Student: The site on this target poses a mixed chemical problem. It is a surface built mostly of helices, where greasy leucines, isoleucines and a phenylalanine lie among arginines, glutamines and glutamates. A binder has to cover the greasy parts without stranding charges. The target is a bacterial chorismate mutase, an enzyme on the route to phenylalanine and tyrosine, and the binder is a small protein with two helices. Here are the sequences.

Target, chorismate mutase: MDIAEWRKQIDTLDQQLVALLNQRCRCALAIGELKQAQGLPIAEQEREERVLANIRAANRDCGGPIDDAALERIFNCIMAEMRRLQGTGS

Starting binder: SSERRVLIMVTIIRRALLNVNISDIRDVLDDVKANEDDDDDGEDGEEVRRAIRRLRAELQSLETRLQQNQRLLRRLQS

Folding the sequences together gives this model.
């Protein structure tokens, strides 16, 4: 497989990542509305710790090229942007 | 090759995002289940049950995508 074919597959995965990030935003907003309607607490600290733990566990099984610290930096950015999105709504 | 490594890296990031989305839905479904009782009136209770069904359907779709992602990752690392 040549470099152009590899890059095309990477571009396809990047498009799928964009779709999943948008899906996460929509789900986070819908989940927040459901919790508010039910009078449920928003336990963001505990959830964020759980996210990082799940990421480390999943990466441990993989043996791939990205280390835990790099993956955590990426998800901390994602979670920070989600908090910013919610903050503009309040 | 370095492109193969990038493809594997992106596939791992995609897997992590799928897992996080799945975990978020499971957490809210657990919280809503703990608050199930008889003081829900019909209108609010029906909207909540409909939202729960939608989230369960999304969860199933995400789990299917996760399985597909794991098959791809296995192929790329073989």
């Amino acid at each position: 497989m040549d470099i152009a074919e590899w890059r095309k597959q990477i571009d396809t995965l990047d498009q799928q990542l964009v779709a999943l990030l948008n899906q996460r935003c929509r789900c986070a907003l819908a989940i927040g509305e459901l919790k508010q309607a039910q009078g449920l607490p928003i336990a963001e600290q505990e959830r964020e710790e759980r996210v990082l733990a799940n990421i480390r566990a999943a990466n441990r099984d993989c043996g791939g090229p990205i280390d835990d610290a790099a993956l955590e930096r990426i998800f901390n950015c994602i979670m920070a942007e989600m908090r910013r999105l919610q903050g503009t709504g309040s | 090759s370095s492109e193969r490594r990038v493809l594997i890296m992106v596939t791992i990031i995609r897997r992590a995002l799928l897992n996080v989305n799945i975990s978020d839905i499971r957490d809210v479904l657990d919280d809503v289940k703990a608050n199930e009782d008889d003081d829900d009136d019909g209108e609010d209770g029906e909207e909540v049950r409909r939202a729960i069904r939608r989230l369960r359907a999304e969860l199933q779709s995400l789990e299917t995508r996760l399985q597909q992602n794991q098959r791809l990752l296995r192929r790329l690392q073989s």

Tutor: One caution first: every structure and outcome here is computed, not measured, so a real experiment could disagree. Each candidate is compared with the working design, the best so far, which at first is the starting binder.

Student: Will the target be bound less tightly after Ser23Glu and Asp27Asn, made together?

Tutor: Yes, much less tightly, the model predicts, so the working design stays as it is. Both positions are on the binder's first helix. Ser23 only grazes the target's Asn54, while Asp27 forms a salt bridge with the target's Arg50. In the candidate, neither new side chain has a dependable placement. Asparagine carries no charge, so it cannot replace that salt bridge, which may be part of the trouble. The pair doesn't show how much each edit costs.

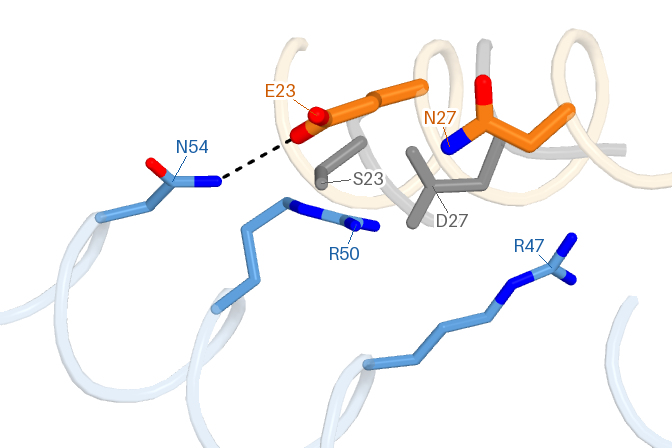
Close-up of Ser23Glu and Asp27Asn, with the old side chains gray, the new ones orange and the target's Arg47, Arg50 and Asn54 blue. These views use one predicted model apiece and draw its polar contacts as dashes; the description keeps to bonds found in a majority of the models.

Student: Kindly let me know what you would expect Arg5Glu with Leu73Val to do to the strength of binding, if anything.

Tutor: Probably weaken it, by the model's estimate, and neither edit is kept. On the first helix, residue 5 lightly touches the target's Pro65 as arginine and as glutamate alike. On the second helix, Val73 settles against the target's Cys62, which Leu73 only brushed. Elsewhere, the binder's Val20 loses Ile55 and its Arg65 loses a hydrogen bond to Gln23, though Ala16 gains Leu71. Those losses may outweigh the gains, but the edits can't be told apart.

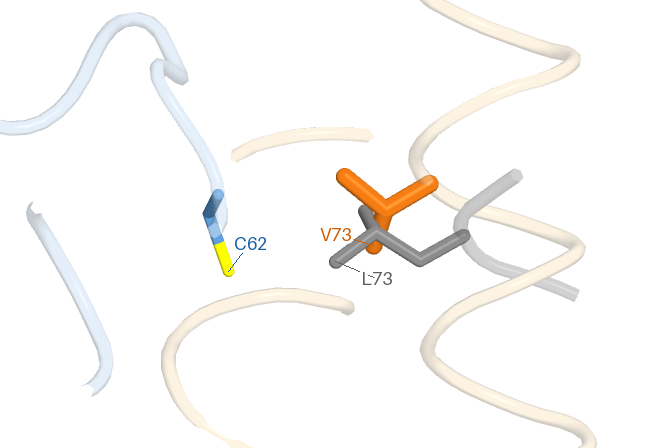
Close-up of Leu73Val beside the target's Cys62.

Student: I'm curious whether Ser1Ala leaves the target bound more firmly than the working design does.

Tutor: No, less firmly, according to the prediction, so Ser1 remains. It sits in the loop that begins the binder and has only a slight touch on the target's Trp6. Alanine has no steady contact at all. So small a loss hardly accounts for the result, and the contacts offer no better reason.

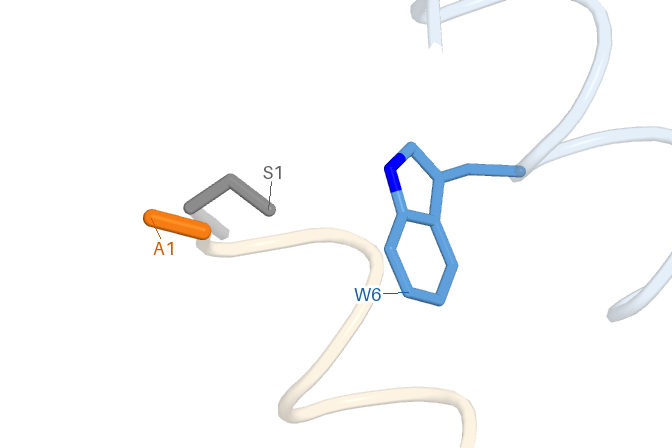
Close-up of Ser1Ala near the target's Trp6.

Student: Will the target be bound less tightly after Val20Ala?

Tutor: Yes, less tightly, the model expects, and valine stays. From the first helix, Val20 rests against the target's Val51, Ile55 and Phe75. Alanine makes only faint contact with Val51, Phe75 and Arg24. The likely reason is size: alanine is too small to fill the same greasy space. Two neighbors on the binder also lose contacts, Glu3 with the target's Ile3 and Ile13 with its Ile74.

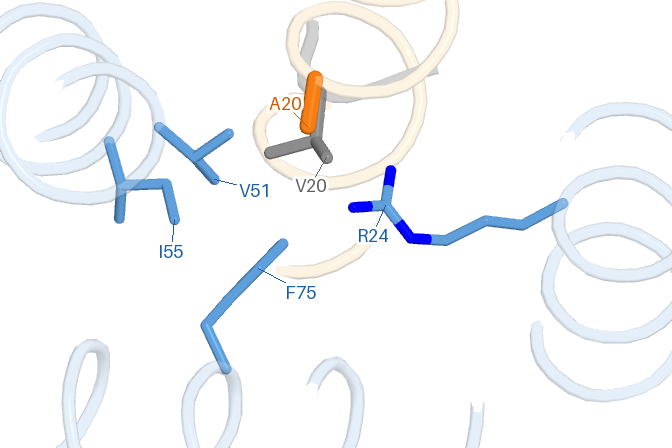
Close-up of Val20Ala with the target's Arg24, Val51, Ile55 and Phe75.

Student: What would you expect Arg5Val and Ile12Trp, together, to do to the strength of binding, if anything?

Tutor: Probably weaken it severely, on the model's reckoning, and the working design is unchanged. Ile12, on the first helix, lies against the target's Cys62, Gly64 and Ile66, whereas Arg5 merely skims Pro65. Neither replacement finds a reliable position. Tryptophan is far larger than isoleucine and may simply not fit, but Arg5Val came along too, so that remains a suspicion.

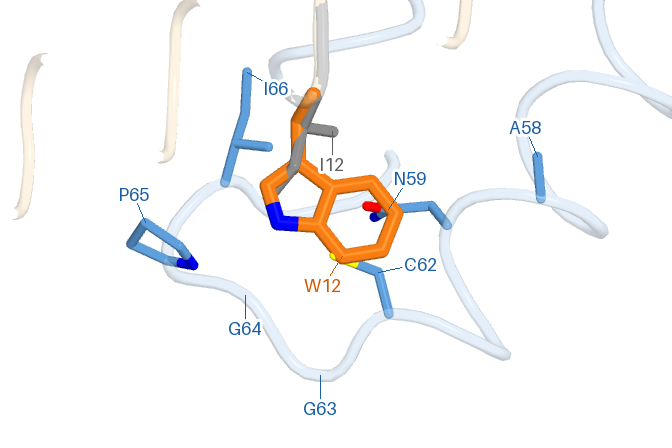
Close-up of Ile12Trp, laid onto the earlier design's pose, with the target's Ala58, Asn59, Cys62, Gly63, Gly64, Pro65 and Ile66.

Student: And would Ile12Met with Glu58Arg leave the target bound more firmly than the working design does?

Tutor: No, far less firmly, by prediction, so both original residues stay. Ile12 has the greasy contacts just described, and Glu58, on the second helix, sits against the target's Cys27. The model can't place either new side chain with confidence. Glu58Arg reverses a charge close to target arginines, which could be costly. Still, this is the second failure for a candidate that replaces Ile12, and neither tests that position alone.

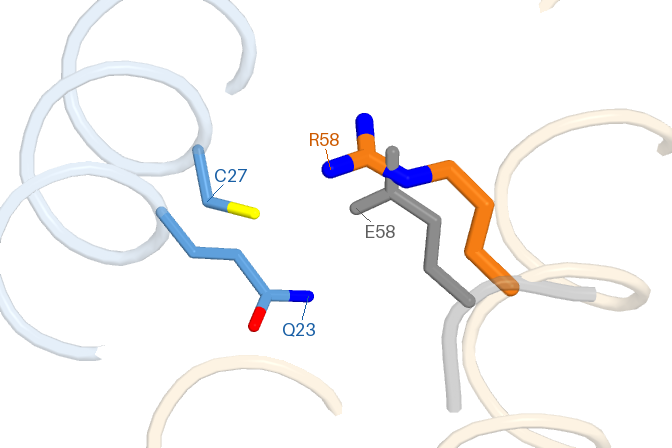
Close-up of Glu58Arg, laid onto the earlier design's pose, with the target's Gln23 and Cys27.

Student: Will the target be bound less tightly after Leu17Arg?

Tutor: Yes, much less tightly, the computation suggests, and Leu17 stays. This first-helix leucine nestles among the target's Leu20, Leu21 and Phe75. Arginine has no trustworthy placement there. A charged side chain is a poor match for such greasy surroundings, and because this edit was made alone, the predicted loss belongs to it.

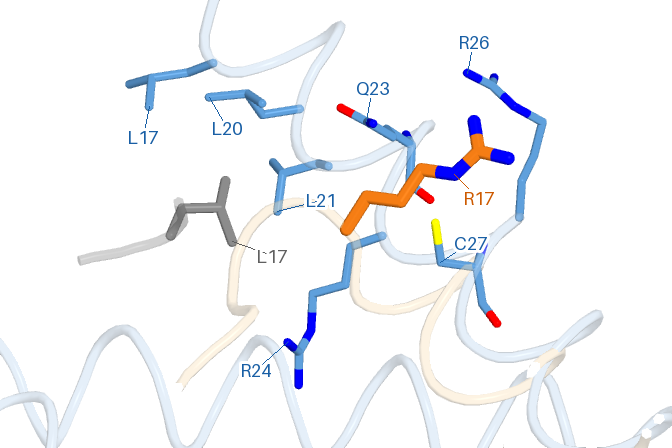
Close-up of Leu17Arg, laid onto the earlier design's pose, with the target's Leu17, Leu20, Leu21, Gln23, Arg24, Arg26 and Cys27.

Student: What do you expect Val10Leu to do to the strength of binding, if anything?

Tutor: Probably strengthen it, says the model, so Leu10 joins the working design. On the first helix, Val10 meets only the target's Leu13. Leucine meets Ile10, Leu13 and Leu17. The larger greasy side chain probably covers more greasy surface, which seems to outweigh the contact that the binder's Ile13 loses with Ile74.

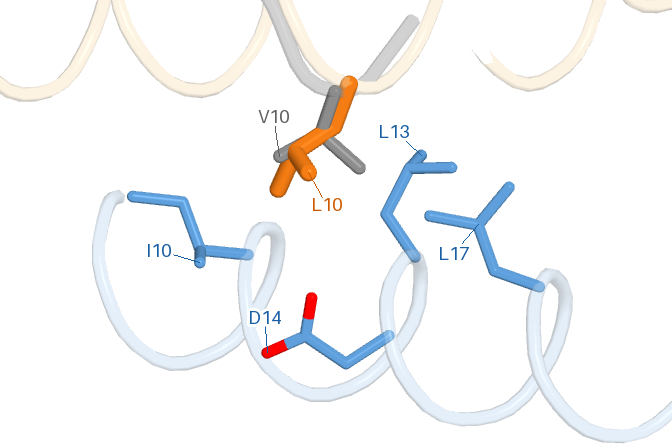
Close-up of Val10Leu with the target's Ile10, Leu13, Asp14 and Leu17.

Student: I'd appreciate your insight on whether Thr11Met, Asp27Leu and Asn35Tyr together leave the target bound more firmly than the working design does.

Tutor: No, less firmly, the model predicts, and none of the three is kept. All are on the first helix, and each new side chain does find a partner: Met11 the target's Leu13, Leu27 its Arg47, and Tyr35 its Leu40. But Leu27 gives up the salt bridge with Arg50, having no charge to offer. Other binder residues lose out as well: Val28 leaves Lys35, Ile52 leaves Leu34, and Glu58 drops a hydrogen bond to Gln23. The blame can't be divided among the three.

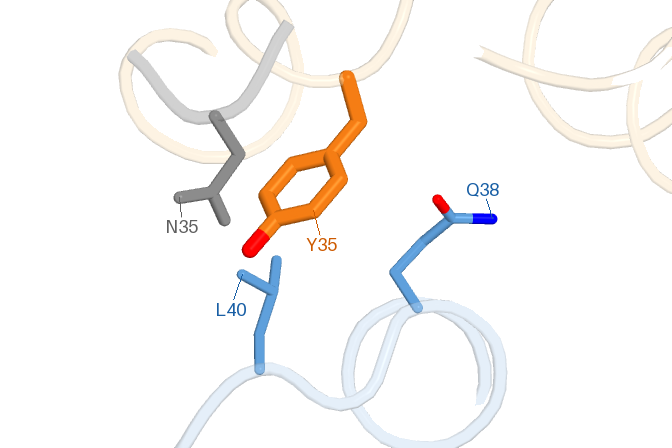
Close-up of Asn35Tyr, with the old binder laid onto the new pose, beside the target's Gln38 and Leu40.

Student: Will the target be bound less tightly after Ser1Asp and Asp24Gln?

Tutor: Yes, less tightly, in the model's view, so both are dropped. Asp24, on the first helix, has salt bridges with the target's Arg24 and Arg47. Glutamine, being uncharged, cannot keep them and rests on Ile31 instead. At the loop position, Asp1 has no steady contact. The binder's Asn21 gains a hydrogen bond to the backbone of Leu20, but Val20 loses Ile55 and Ile52 loses Leu34. The missing salt bridges are a plausible cause, not an isolated one.

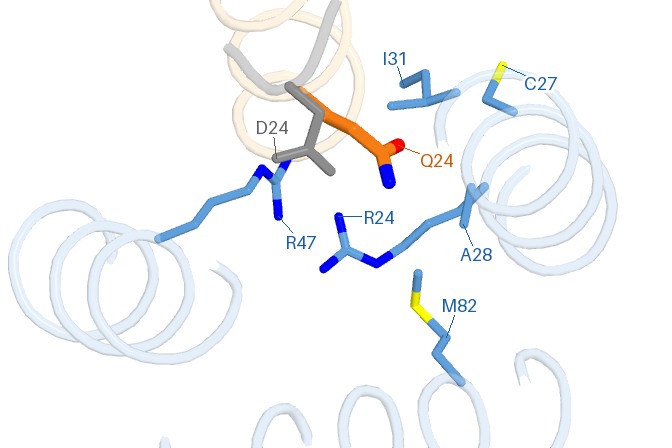
Close-up of Asp24Gln with the target's Arg24, Cys27, Ala28, Ile31, Arg47 and Met82.

Student: What would Arg14His plus Ile25Leu do to the strength of binding, if anything?

Tutor: Probably nothing, the model estimates, and the working design stays put. On the first helix, His14 keeps all of Arg14's neighbors, the target's Leu13, Gln16, Leu17 and Leu20, and adds a hydrogen bond to the backbone of Leu13. Leu25 sits more fully against Cys27 and Ile31 than Ile25 did. The contacts look richer, yet don't explain why no gain is predicted.

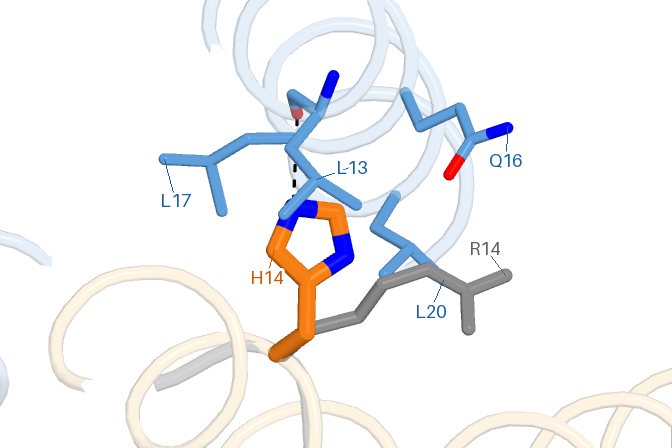
Close-up of Arg14His with the target's Leu13, Gln16, Leu17 and Leu20.

Student: Does Leu62Lys leave the target bound more firmly than the working design does?

Tutor: No, just as firmly, by the model's estimate, so the leucine is retained. On the second helix, Leu62 leans on the target's Gln23, and Lys62 makes a hydrogen bond to that same residue. Gln23 is polar, so it can plausibly accept either kind of neighbor. Some contacts do vanish elsewhere: Asn21's hydrogen bond to Arg24, Ile52's contact with Leu34, and Glu58's hydrogen bond to Gln23.

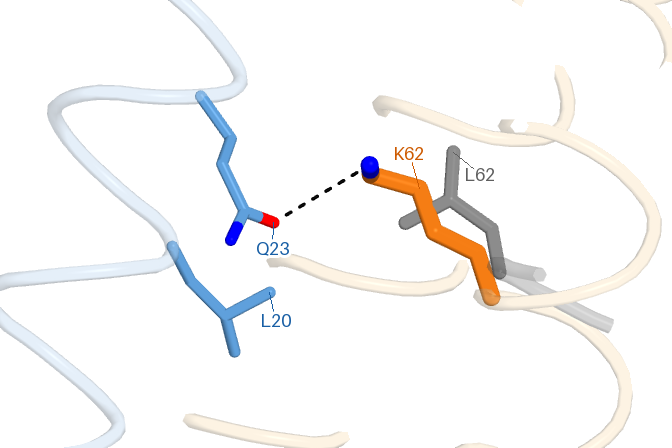
Close-up of Leu62Lys with the target's Leu20 and Gln23.

Student: Will the target be bound less tightly after Ser23Tyr combined with Leu62Lys?

Tutor: Yes, much less tightly, the model predicts, and the working design is kept. Lys62 again bonds to Gln23, and alone it was predicted to be neutral, so suspicion falls on Tyr23 or on the combination. Ser23 barely meets the target's Arg47, while tyrosine reaches Arg47, Arg50 and Val51. Those added contacts don't explain the large drop; tyrosine's bulk may be unwelcome here.

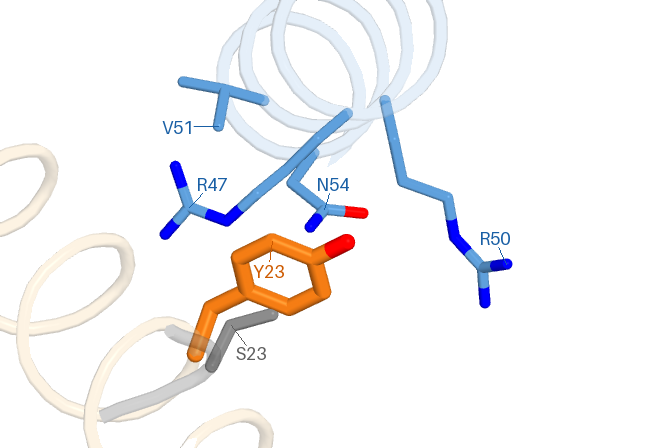
Close-up of Ser23Tyr with the target's Arg47, Arg50, Val51 and Asn54.

Student: What would you expect Ala16Thr to do to the strength of binding, if anything?

Tutor: Probably weaken it, on this model's evidence, so Ala16 stays. On the first helix, alanine touches the target's Phe75; threonine touches Phe75 and Ile55. Meanwhile Glu3 loses Ile10, Val20 loses Ile55, and Ile52 loses Leu34. Perhaps the larger side chain disturbs its neighbors more than its own new contact repays.

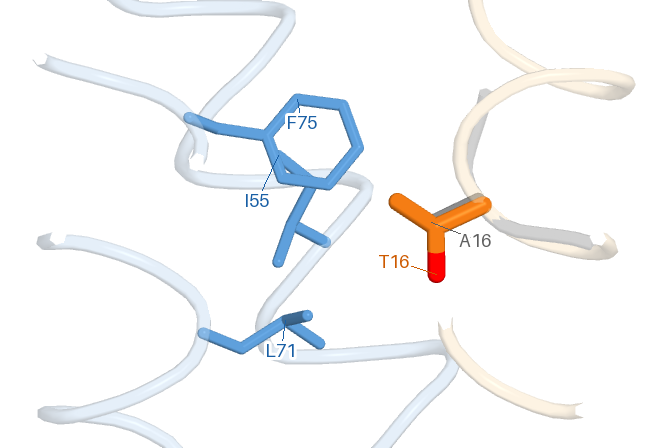
Close-up of Ala16Thr with the target's Ile55, Leu71 and Phe75.

Student: Would Thr11Ala, Ile25Val and Val32Ala, taken together, leave the target bound more firmly than the working design does?

Tutor: Yes, more firmly, the model predicts, and all three enter the working design. They are all on the first helix. Ala11 grazes the target's Leu13 just as Thr11 did, Val25 sits against Cys27, and Ala32 only lightly touches Leu34 and Gln38, where Val32 pressed on Leu34. Elsewhere, Asn21 gains Cys27, Leu55 gains Ala30, and Glu58 gains a salt bridge with Arg26. Against that, Arg14 loses Leu17, and both Asn21 and Asp24 lose their polar links to Arg24. The new salt bridge pairs opposite charges and may help, but no single edit earns the credit.

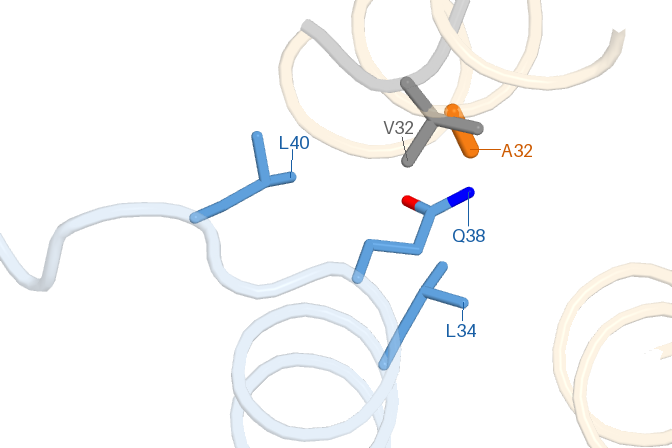
Close-up of Val32Ala with the target's Leu34, Gln38 and Leu40.

Student: Will the target be bound less tightly after Arg4Lys and Leu18Gln?

Tutor: Yes, much less tightly, by the model's reckoning, and neither is adopted. On the first helix, Arg4 lies against the target's Trp6 and Leu18 against its Leu20. Neither replacement has a dependable placement. Lysine keeps the positive charge, whereas glutamine puts a polar group beside a greasy leucine, so Leu18Gln may be the costlier edit. The pair can't settle it.

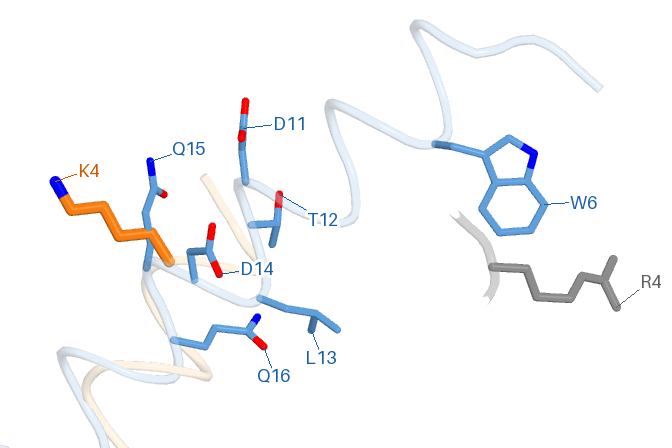
Close-up of Arg4Lys, laid onto the earlier design's pose, with the target's Trp6, Asp11, Thr12, Leu13, Asp14, Gln15 and Gln16.

Student: What would Ala16Gly with Leu55Phe do to the strength of binding, if anything?

Tutor: Probably weaken it greatly, the model indicates, so the working design carries on unchanged. Ala16 meets the target's Phe75, and Leu55, on the second helix, meets Ala30 and Ile31. Both lose steady contact as the whole binder shifts on the target. Glu3, Ile12 and Ile13 also lose Ile10, Gly64 and Ile66 respectively. Phenylalanine's extra bulk or glycine's missing side chain could be responsible.

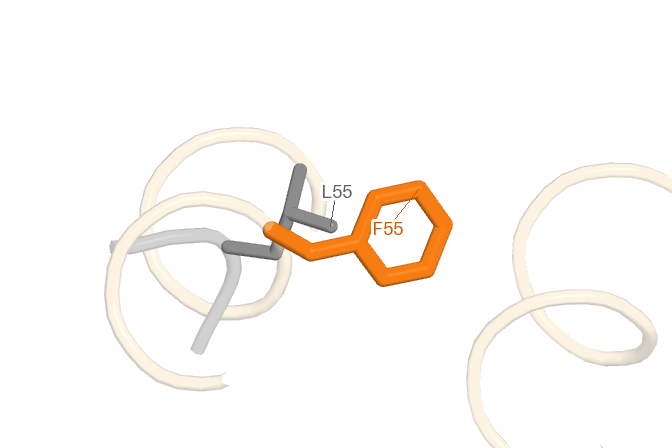
Close-up of Leu55Phe, with the old binder laid onto the new pose and no target residue near enough to be drawn.

Student: Do Arg14Gln and Val28Ala leave the target bound more firmly than the working design does?

Tutor: Yes, more firmly, the model predicts, so both are carried forward. On the first helix, Arg14 touches the target's Leu13, Gln16 and Leu20, with a hydrogen bond to Gln16. Gln14 keeps Leu20 and bonds to the backbone of Leu13. Val28 covers Ile31, Leu34 and Lys35, and Ala28 keeps only Ile31. Ala32's backbone gains a hydrogen bond to Gln38, while Arg15 loses Cys62. With fewer greasy contacts overall, the list doesn't fully explain the gain, and the two edits share it.

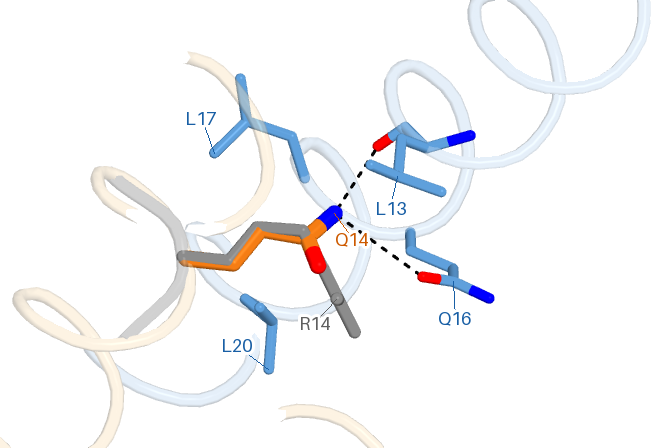
Close-up of Arg14Gln with the target's Leu13, Gln16, Leu17 and Leu20.

Student: Will the target be bound less tightly after Leu17Ile and Arg65Leu?

Tutor: No, equally tightly, as far as the model can tell, so the working design stays. Ile17 keeps Leu21 and Phe75 and adds Ile78, as one might expect of a greasy side chain of equal size. On the second helix, Leu65 only brushes Leu20 and Gln23, losing Arg65's hydrogen bond to Gln23. Gains by Gln14, Val20 and Asp24, with Leu17, Phe75 and Arg24 in turn, may offset that.

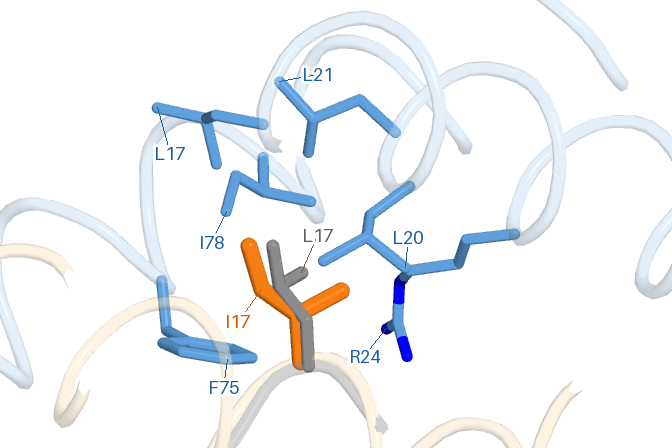
Close-up of Leu17Ile with the target's Leu17, Leu20, Leu21, Arg24, Phe75 and Ile78.

Student: Which design comes out on top, then?

Tutor: That was the last candidate, so the best is the working design with Leu10, Ala11, Gln14, Val25, Ala28 and Ala32. It is predicted to bind far more strongly than the starting binder.

Final binder: SSERRVLIMLAIIQRALLNVNISDVRDALDDAKANEDDDDDGEDGEEVRRAIRRLRAELQSLETRLQQNQRLLRRLQS

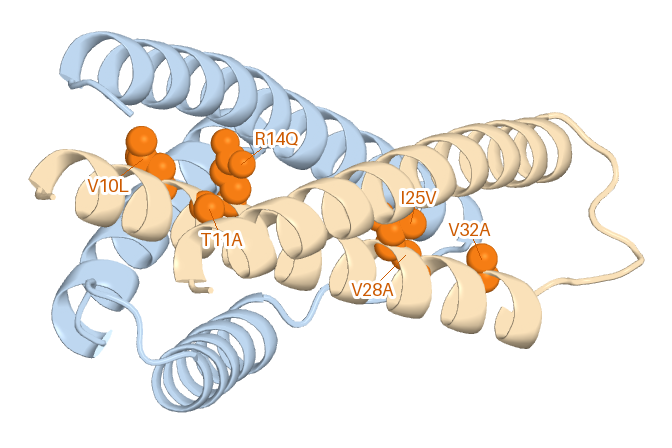
The whole final complex, with the target pale blue, the binder pale orange and the side chains that differ from the start shown as orange spheres.

Student: So what does this target want from a binder?

Tutor: The predictions favor a first helix with a greasy face. Position 10 does better with leucine than valine, and position 20 with valine than alanine. Position 17 wants a greasy side chain: arginine alone is predicted to be ruinous, while isoleucine, tested with Arg65Leu, holds even. Keep Ile12 and Leu18 too, though their replacements were never tested alone.

Size matters as much as grease. Ala16 is favored over threonine, and glycine failed in company with Leu55Phe. Small residues at 11, 28 and 32 appear only within successful groups, so their separate worth is unknown. Serine looks safest at 23, since both larger replacements were in candidates that fell far behind.

For charge, the predictions favor acids facing the target's arginines: Asp24 toward Arg47, and Glu58 toward Arg26. Replacing either coincided with a loss, but always alongside another edit. Position 14 accepts polar side chains, with glutamine part of a winning pair, and position 62 tolerates leucine or lysine.

Above all, avoid putting a charge into the greasy pocket around Phe75, and don't judge an edit by its contacts alone: several candidates gained contacts and were still predicted to bind no better, or worse.